# Changes to an antibody Fv modelled against a Tsukamurella lipoprotein

The target was an LppP/LprE family lipoprotein from Tsukamurella, and the sequence used may represent only one domain of it. The site lay mainly on a proline-rich stretch of loop near the C-terminus, together with the adjoining strand, a short helix and part of an earlier loop.

Target sequence: MGGSVDCTLNWVALGIHGTVSSPRQVLLFDHRKFAGTPTKKANAYTSVVGSSGPGQITVRFKWLAPSDPNAAPSGRADVRFQLMPQSPPRPLDPIPAPVAD

Starting Fv, heavy and light variable domains: VH: EVQLQESGPSLVKPSQTLSLTCSVTGDSITSHFWSWIRKFPGNKLEYMGYIYYTGYIYYHPSLKSRISITRDTSKNQYYLQLNSVTTEDTATYYCASDFGGVWGAGTTVTVSS VL: DIVLTQSPATLSVTPGDSVSLSCRASQSVINILHWYQQKSHESPRLLIKYASTRASGIPSRFSGSGSGTDFTLSINSVETEDFGMYFCQQQYNGPYTFGGGTKLEIK

Co-folded model of the target and the binder:
Amino acid sequence: MGGSVDCTLNWVALGIHGTVSSPRQVLLFDHRKFAGTPTKKANAYTSVVGSSGPGQITVRFKWLAPSDPNAAPSGRADVRFQLMPQSPPRPLDPIPAPVAD
Amino acid sequence: EVQLQESGPSLVKPSQTLSLTCSVTGDSITSHFWSWIRKFPGNKLEYMGYIYYTGYIYYHPSLKSRISITRDTSKNQYYLQLNSVTTEDTATYYCASDFGGVWGAGTTVTVSS
Amino acid sequence: DIVLTQSPATLSVTPGDSVSLSCRASQSVINILHWYQQKSHESPRLLIKYASTRASGIPSRFSGSGSGTDFTLSINSVETEDFGMYFCQQQYNGPYTFGGGTKLEIK
């Protein structure tokens, strides 16, 4: 678990059956109140890689391109999420189509 | 490239429901958040609401009792319904992608008897 | 509601002039402030997102600055295609609001 540099947008990562390729989901919290998830579906290889400012975290998505080995996804995008006062955390970067719902 | 096109009636009588369709090409409506915005006579813009890629919906508080935004992912379309319209709802209505900054051409709707 | 006040309402310039357009918010919107251009008979076009990031395909003569409550759109060396309306918009706190606009017109 972790949070933004100001501890206002917090997260818990959950895996189903703990392998590197298993589906993962990130639960997002406004302080301690559940605020949603970055994507509706769980996606393998998903991680939180840091915070670039107050109320902001960066989620790293990865996905398998055709012919990728399971341990070496070549698809990658970082998406920043911003805590919002009265709505779910807002992605500031595009959600990649392979990980979108 | 993403393109949006509004369609619907240009004239609606007071107390009726305004229904508009936004047809999206070049991307899936499950990838962004999709908005309705209107421009009143006199150039004032109002952000009416959006539907998020996760299905979360936001409505402008002043419209909340009479607005509905829905989508049909199989048609790649999303919709605006505004109930109980008055002449004050006369405006040019736009659909827009807020991530790509792409707006439709707009459709002018007049509410009059 | 967060009120966005744009000034000036009208700005008359000659092509080649450099200009700055102001947007002031009634309360902080951090950096969630966008700039749009709308020419006659066209849809709005996103110029600057998140106060300072140019949208894809926007010429480098457009730039944005500011945070909190005071924001500026700058156009270095105005070109004939730049004449039209300019709006700021905040998407930080609902209801999301637009400024009243600045008309950039030829002198």

Residues are numbered sequentially along each chain, without an antibody numbering scheme. All structures and effects on binding described here came from a prediction model, and none was measured in the laboratory. Each round made one change to the parent, the best design up to that point, and was judged against it.

## Round 1: light Tyr96Leu

Computed binding went down sharply with light Tyr96Leu. This CDR-L3 tyrosine had only grazed target Met84 and Ser87, and the leucine variant could not be placed reliably on the target. Such faint contacts do not explain the loss, although the ring may have supported the neighbouring binder loops.

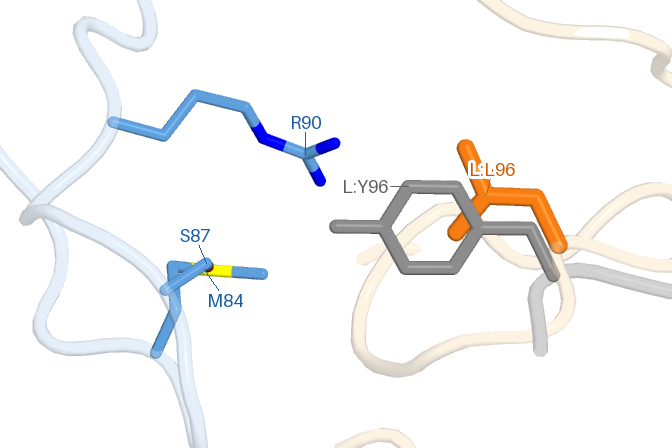
Light Tyr96Leu near target Met84, Ser87 and Arg90, with the old side chain in gray, the new one in orange and target residues in blue. Dashes in these pictures mark polar contacts in a single prediction; the discussion ignores those that don't recur across predictions.

## Round 2: heavy Tyr56Met

Heavy Tyr56Met caused a large fall in computed binding. The CDR-H2 tyrosine had rested against target Ser87 and Pro88, whereas with methionine the position of the Fv became uncertain. Aromatic rings stack well on proline, and a flexible chain was probably a poor substitute.

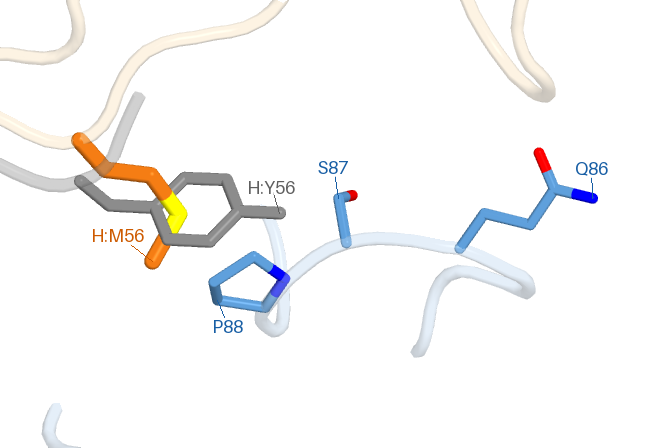
Heavy Tyr56Met beside target Gln86, Ser87 and Pro88.

## Round 3: light Ile30Thr

With light Ile30Thr, computed binding dropped steeply. The isoleucine, in CDR-L1, had made only marginal contact with target Gln82, yet the variant gave no dependable complex. Threonine keeps the branching but is smaller and polar, so nonpolar bulk may have mattered more than that contact suggested.

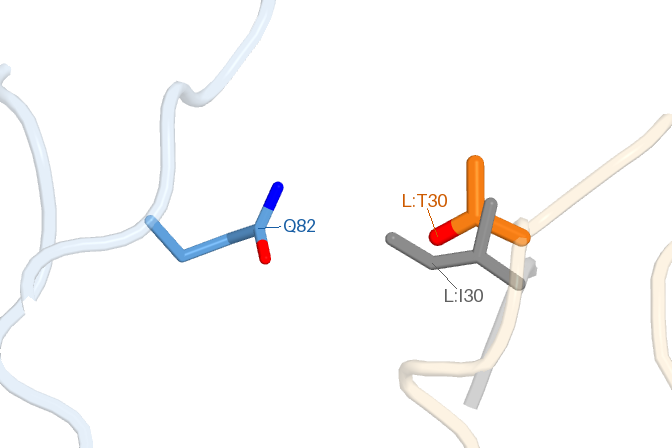
Light Ile30Thr beside target Gln82.

## Round 4: light Ile32Val

Computed binding also went down for light Ile32Val, though less severely. This CDR-L1 isoleucine had packed against target Met84, and no trustworthy arrangement emerged with valine. Being one carbon shorter, valine may have fallen short of the methionine and loosened a hydrophobic contact.

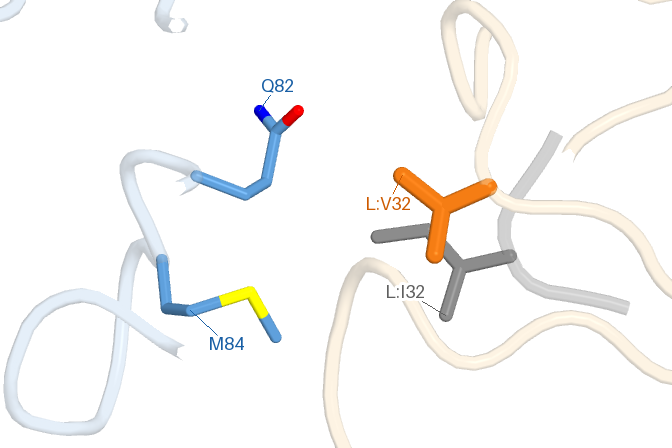
Light Ile32Val near target Gln82 and Met84.

## Round 5: light Gln91Val

Light Gln91Val sent computed binding far down. From CDR-L3, the glutamine had both lain against target Arg90 and hydrogen bonded to it. A valine side chain is shorter and cannot accept a hydrogen bond, which plausibly left the arginine without a partner, but the new complex was too uncertain to show this.

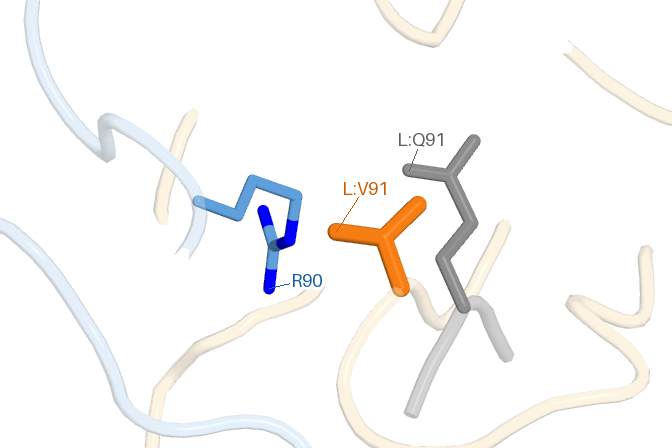
Light Gln91Val beside target Arg90.

## Round 6: light Tyr50Phe

A large decrease in computed binding followed light Tyr50Phe. The CDR-L2 tyrosine had hydrogen bonded to target Arg90 and packed against target Leu92, and the model could not settle on a placement for the variant. Only the hydroxyl was removed, so that group appeared important in this parent, whether through the bond or by keeping the arginine's surroundings polar.

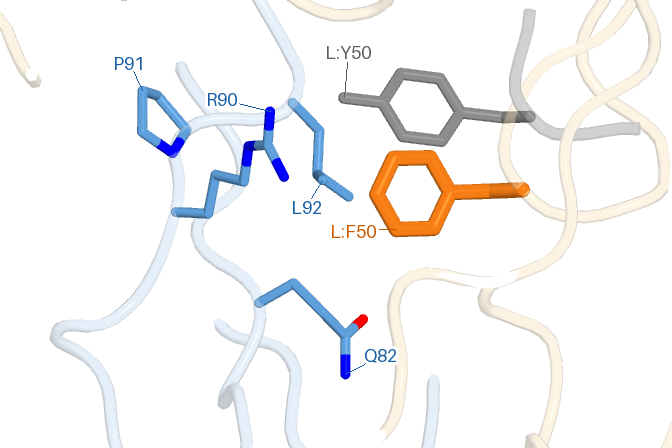
Light Tyr50Phe among target Gln82, Arg90, Pro91 and Leu92.

## Round 7: heavy Ser31Arg

Computed binding went up with heavy Ser31Arg. The CDR-H1 serine had scarcely reached target Ile95 and Ala100. Arginine hydrogen bonded to the backbone of Ile95 and lay against Ala97 in the target's helix, while heavy Phe99 gained a contact with target Pro94. A long side chain ending in hydrogen bond donors seemed to bridge a gap that serine could not. This variant became the parent.

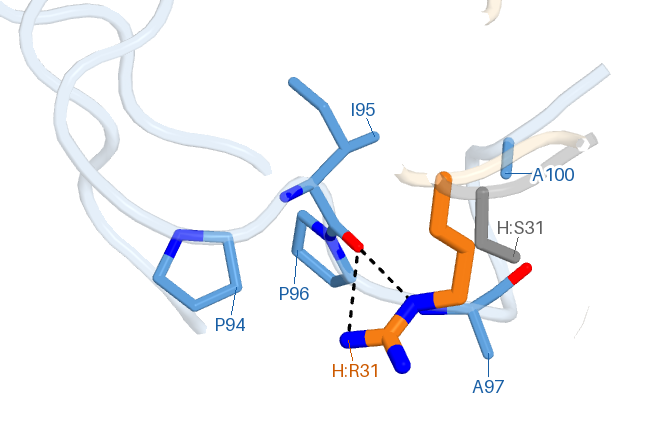
Heavy Ser31Arg near target Pro94, Ile95, Pro96, Ala97 and Ala100.

## Round 8: light Ile30Asn

Light Ile30Asn lowered computed binding. In the new parent the isoleucine packed against target Gln82, which asparagine only brushed. Heavy Phe99 also lost its contact with target Pro94, and light Tyr50 its hydrogen bond to target Arg90. Together with the threonine result, this suggested that the position preferred a nonpolar side chain.

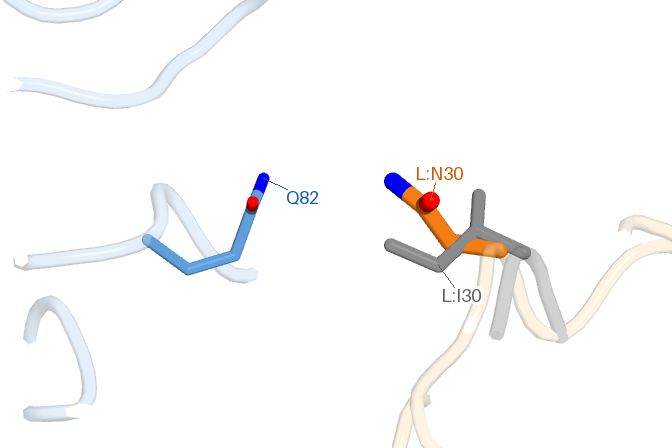
Light Ile30Asn beside target Gln82.

## Round 9: light Asn93Ser

Computed binding held steady after light Asn93Ser, so the parent was retained. The CDR-L3 asparagine had packed against target Pro85 and hydrogen bonded to target Gln86. Serine kept a bond to Gln86 but lost the packing, while heavy Arg31 gained contact with target Ala100. Asparagine's contact with the proline was apparently minor or easily offset.

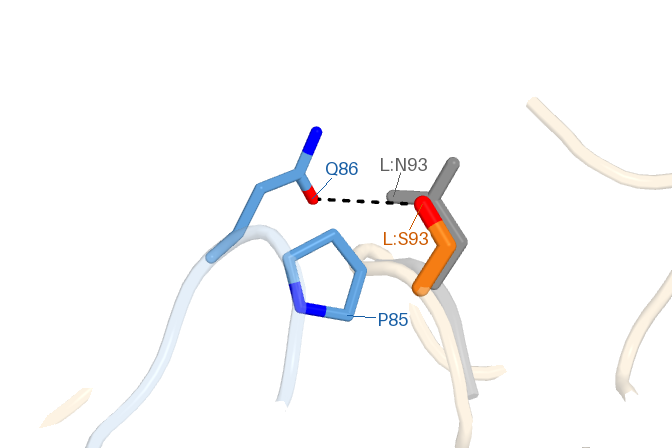
Light Asn93Ser beside target Pro85 and Gln86.

## Round 10: light Gly94Asp

Light Gly94Asp left computed binding about level and was not carried forward. The backbone of this CDR-L3 glycine had hydrogen bonded to target Gln86, whereas aspartate packed against that residue without the bond. One interaction may simply have replaced the other.

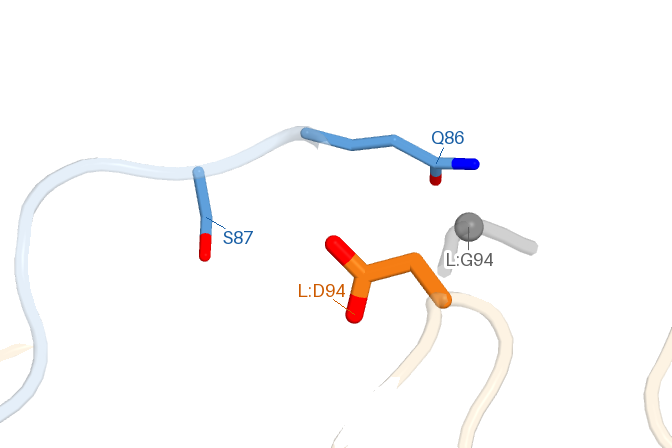
Light Gly94Asp near target Gln86 and Ser87.

## Round 11: light Tyr92Leu

For light Tyr92Leu, computed binding went down heavily. The CDR-L3 tyrosine had covered target Met84 and Pro85, and the leucine variant had no reliable binding mode. Hydrophobicity alone was seemingly insufficient, and a broad, flat ring may have been needed to span both residues.

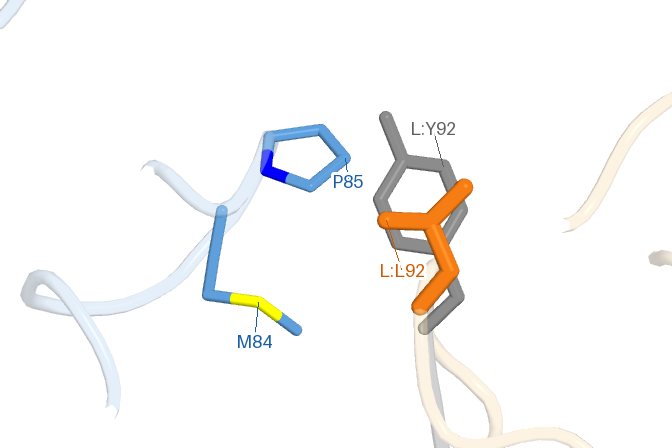
Light Tyr92Leu beside target Met84 and Pro85.

## Round 12: light Asn93Tyr

Light Asn93Tyr raised computed binding. Tyrosine gave up asparagine's hydrogen bond to target Gln86 and packed against both Pro85 and Gln86 of the target. Since serine had preserved a bond without benefit, wider coverage of this loop by a ring was the likely source of the gain. The variant, which also carried heavy Arg31, became the parent.

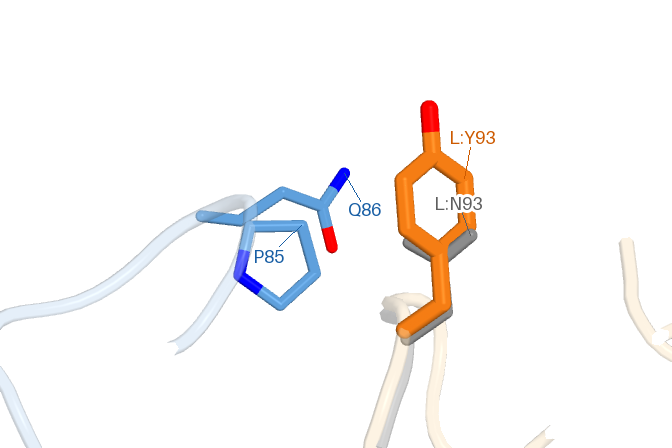
Light Asn93Tyr beside target Pro85 and Gln86.

## Round 13: heavy Tyr50His

There was little movement in computed binding with heavy Tyr50His, and the parent stood. This CDR-H2 tyrosine had been only at the fringe of target Ser87, and histidine made no persistent contact with the target. The smaller ring presumably had little to lose.

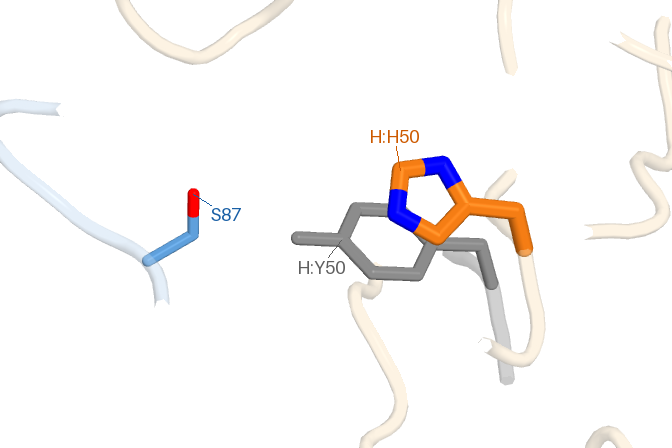
Heavy Tyr50His near target Ser87.

## Round 14: light Gly94Glu

Computed binding was essentially unchanged by light Gly94Glu. Glutamate kept the backbone hydrogen bond to target Gln86 and added packing against it. However, light Tyr93 lost its own contact with Gln86, and light Tyr50 no longer bonded to target Arg90. Gains and losses may have cancelled. As with aspartate, an acidic side chain brought no advantage, and glycine was kept.

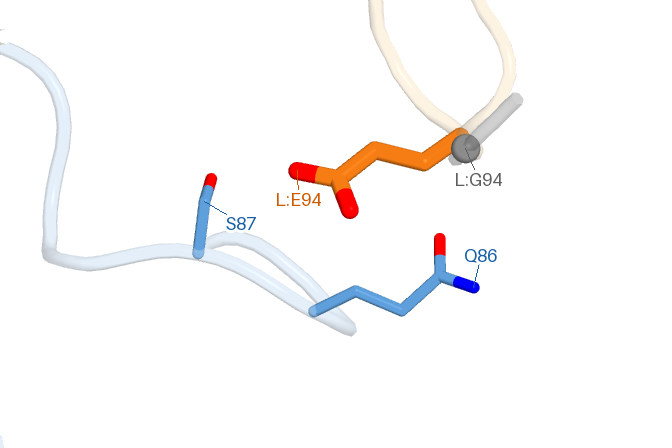
Light Gly94Glu near target Gln86 and Ser87.

## Round 15: heavy Tyr56Met

Repeated in the current parent, heavy Tyr56Met brought computed binding down, though by less than before. The tyrosine now hydrogen bonded to the backbone of target Gln86 as well as packing against target Ser87 and Pro88. Methionine retained only the Pro88 contact. Both tests were consistent with tyrosine engaging more of this loop than methionine could.

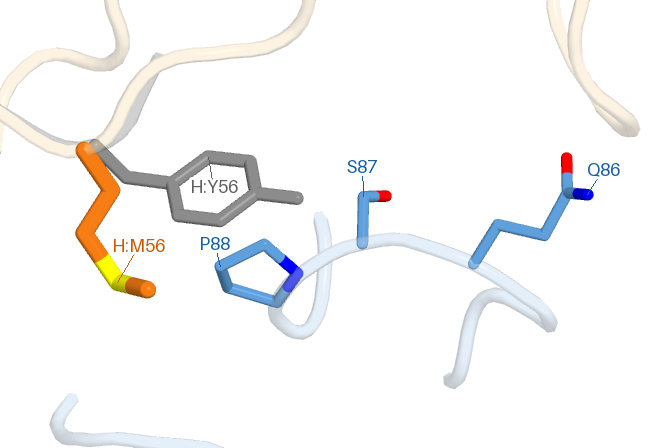
Heavy Tyr56Met beside target Gln86, Ser87 and Pro88.

## Round 16: heavy Phe99Tyr

Heavy Phe99Tyr made no appreciable difference to computed binding and was not adopted. Either ring at this CDR-H3 position packed against target Leu92, Asp93 and Pro94, and the added hydroxyl found no hydrogen bond partner on the target. Heavy Phe33 lost contact with target Pro91, and light Tyr50 again lost its bond to target Arg90. That bond thus seemed dispensable in this parent, and may not by itself explain round 6.

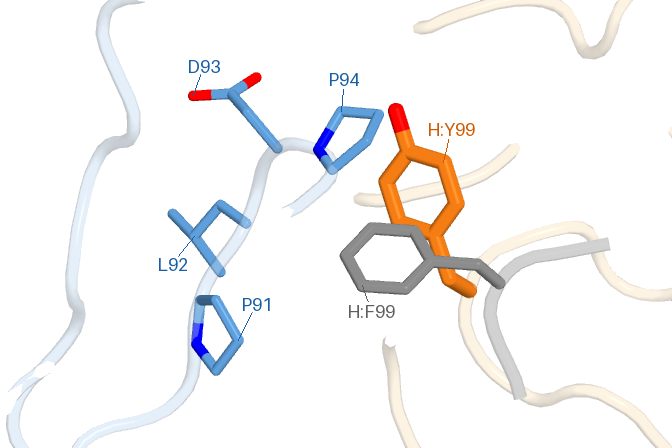
Heavy Phe99Tyr near target Pro91, Leu92, Asp93 and Pro94.

## Round 17: light Tyr93Phe

With light Tyr93Phe, computed binding stayed much the same, and tyrosine remained in the parent. Phenylalanine packed against target Pro85 and Gln86 just as tyrosine had. Because only the hydroxyl differed, the ring was probably responsible for the gain in round 12.

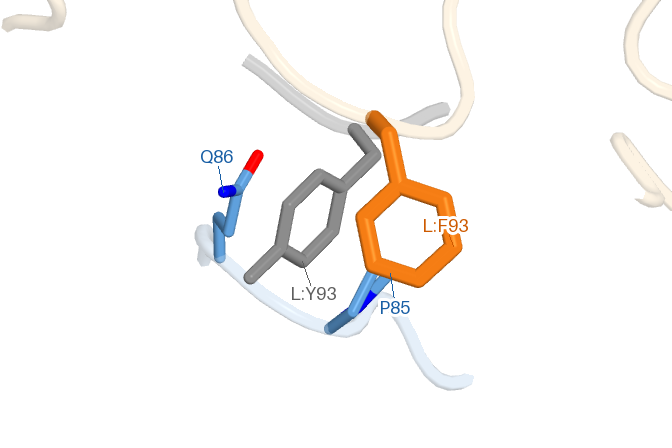
Light Tyr93Phe beside target Pro85 and Gln86.

## Round 18: heavy Tyr52Ser

Computed binding rose with heavy Tyr52Ser. The CDR-H2 tyrosine had hydrogen bonded to the backbone of target Pro88, Pro89 and Arg90 and packed against Pro88, whereas serine held no stable contact with the target. These losses do not explain the improvement. One possibility is that removing a bulky ring let the surrounding residues sit better. The change was kept.

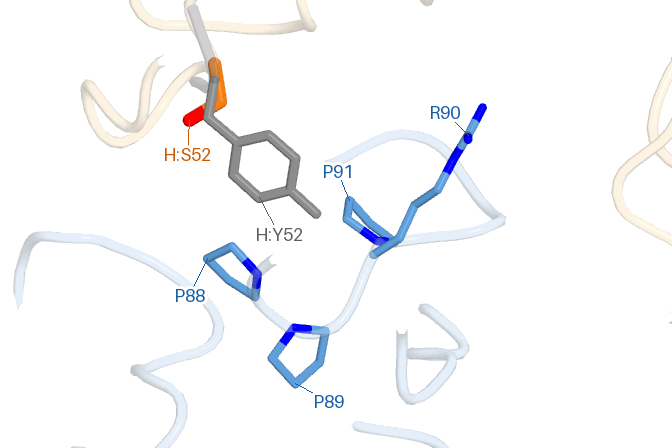
Heavy Tyr52Ser near target Pro88, Pro89, Arg90 and Pro91.

## The final design

The best design combined heavy Ser31Arg, light Asn93Tyr and heavy Tyr52Ser. Its computed binding was far above that of the starting Fv, and its interface was predicted with confidence.

Final sequence: VH: EVQLQESGPSLVKPSQTLSLTCSVTGDSITRHFWSWIRKFPGNKLEYMGYISYTGYIYYHPSLKSRISITRDTSKNQYYLQLNSVTTEDTATYYCASDFGGVWGAGTTVTVSS VL: DIVLTQSPATLSVTPGDSVSLSCRASQSVINILHWYQQKSHESPRLLIKYASTRASGIPSRFSGSGSGTDFTLSINSVETEDFGMYFCQQQYYGPYTFGGGTKLEIK

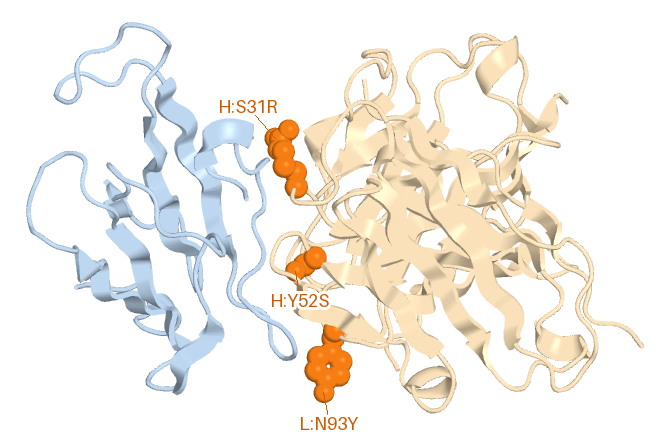
The whole final complex, with the target in pale blue, the binder in pale orange and side chains that differ from the start as orange spheres.

## What the predictions favor at this site

The predictions favored aromatic rings along the target loop from Met84 to Pro88. These were tyrosine at light 92 over Met84 and Pro85, tyrosine or phenylalanine at light 93 over Pro85 and Gln86, and tyrosine at heavy 56 over Ser87 and Pro88. Beside them, isoleucines at light 30 and 32 were preferred against target Gln82 and Met84.

Target Arg90 appeared to need a polar partner, supplied by light Gln91, and in the final model heavy Phe99 packed against it. Light 50 favored tyrosine, although only its contact with target Leu92 remained at the end. At heavy 31, arginine was favored, reaching the backbone of target Ile95 and the side of Ala97 and Ala100. Heavy Thr30, Phe33 and Tyr53 completed the interface around target Pro38, Pro91, Ile95 and Asp101, but were never varied.

The models argued against shortening the two isoleucines or making light 30 polar, against removing the polar groups of light Gln91 and Tyr50, and against aliphatic replacements for light Tyr92, light Tyr96 and heavy Tyr56. Light 94 and heavy 50 tolerated the changes tried without gain. Contacts alone were an imperfect guide, since light Tyr96 mattered despite hardly meeting the target, while at heavy 52 a small serine was favored over a well-connected tyrosine.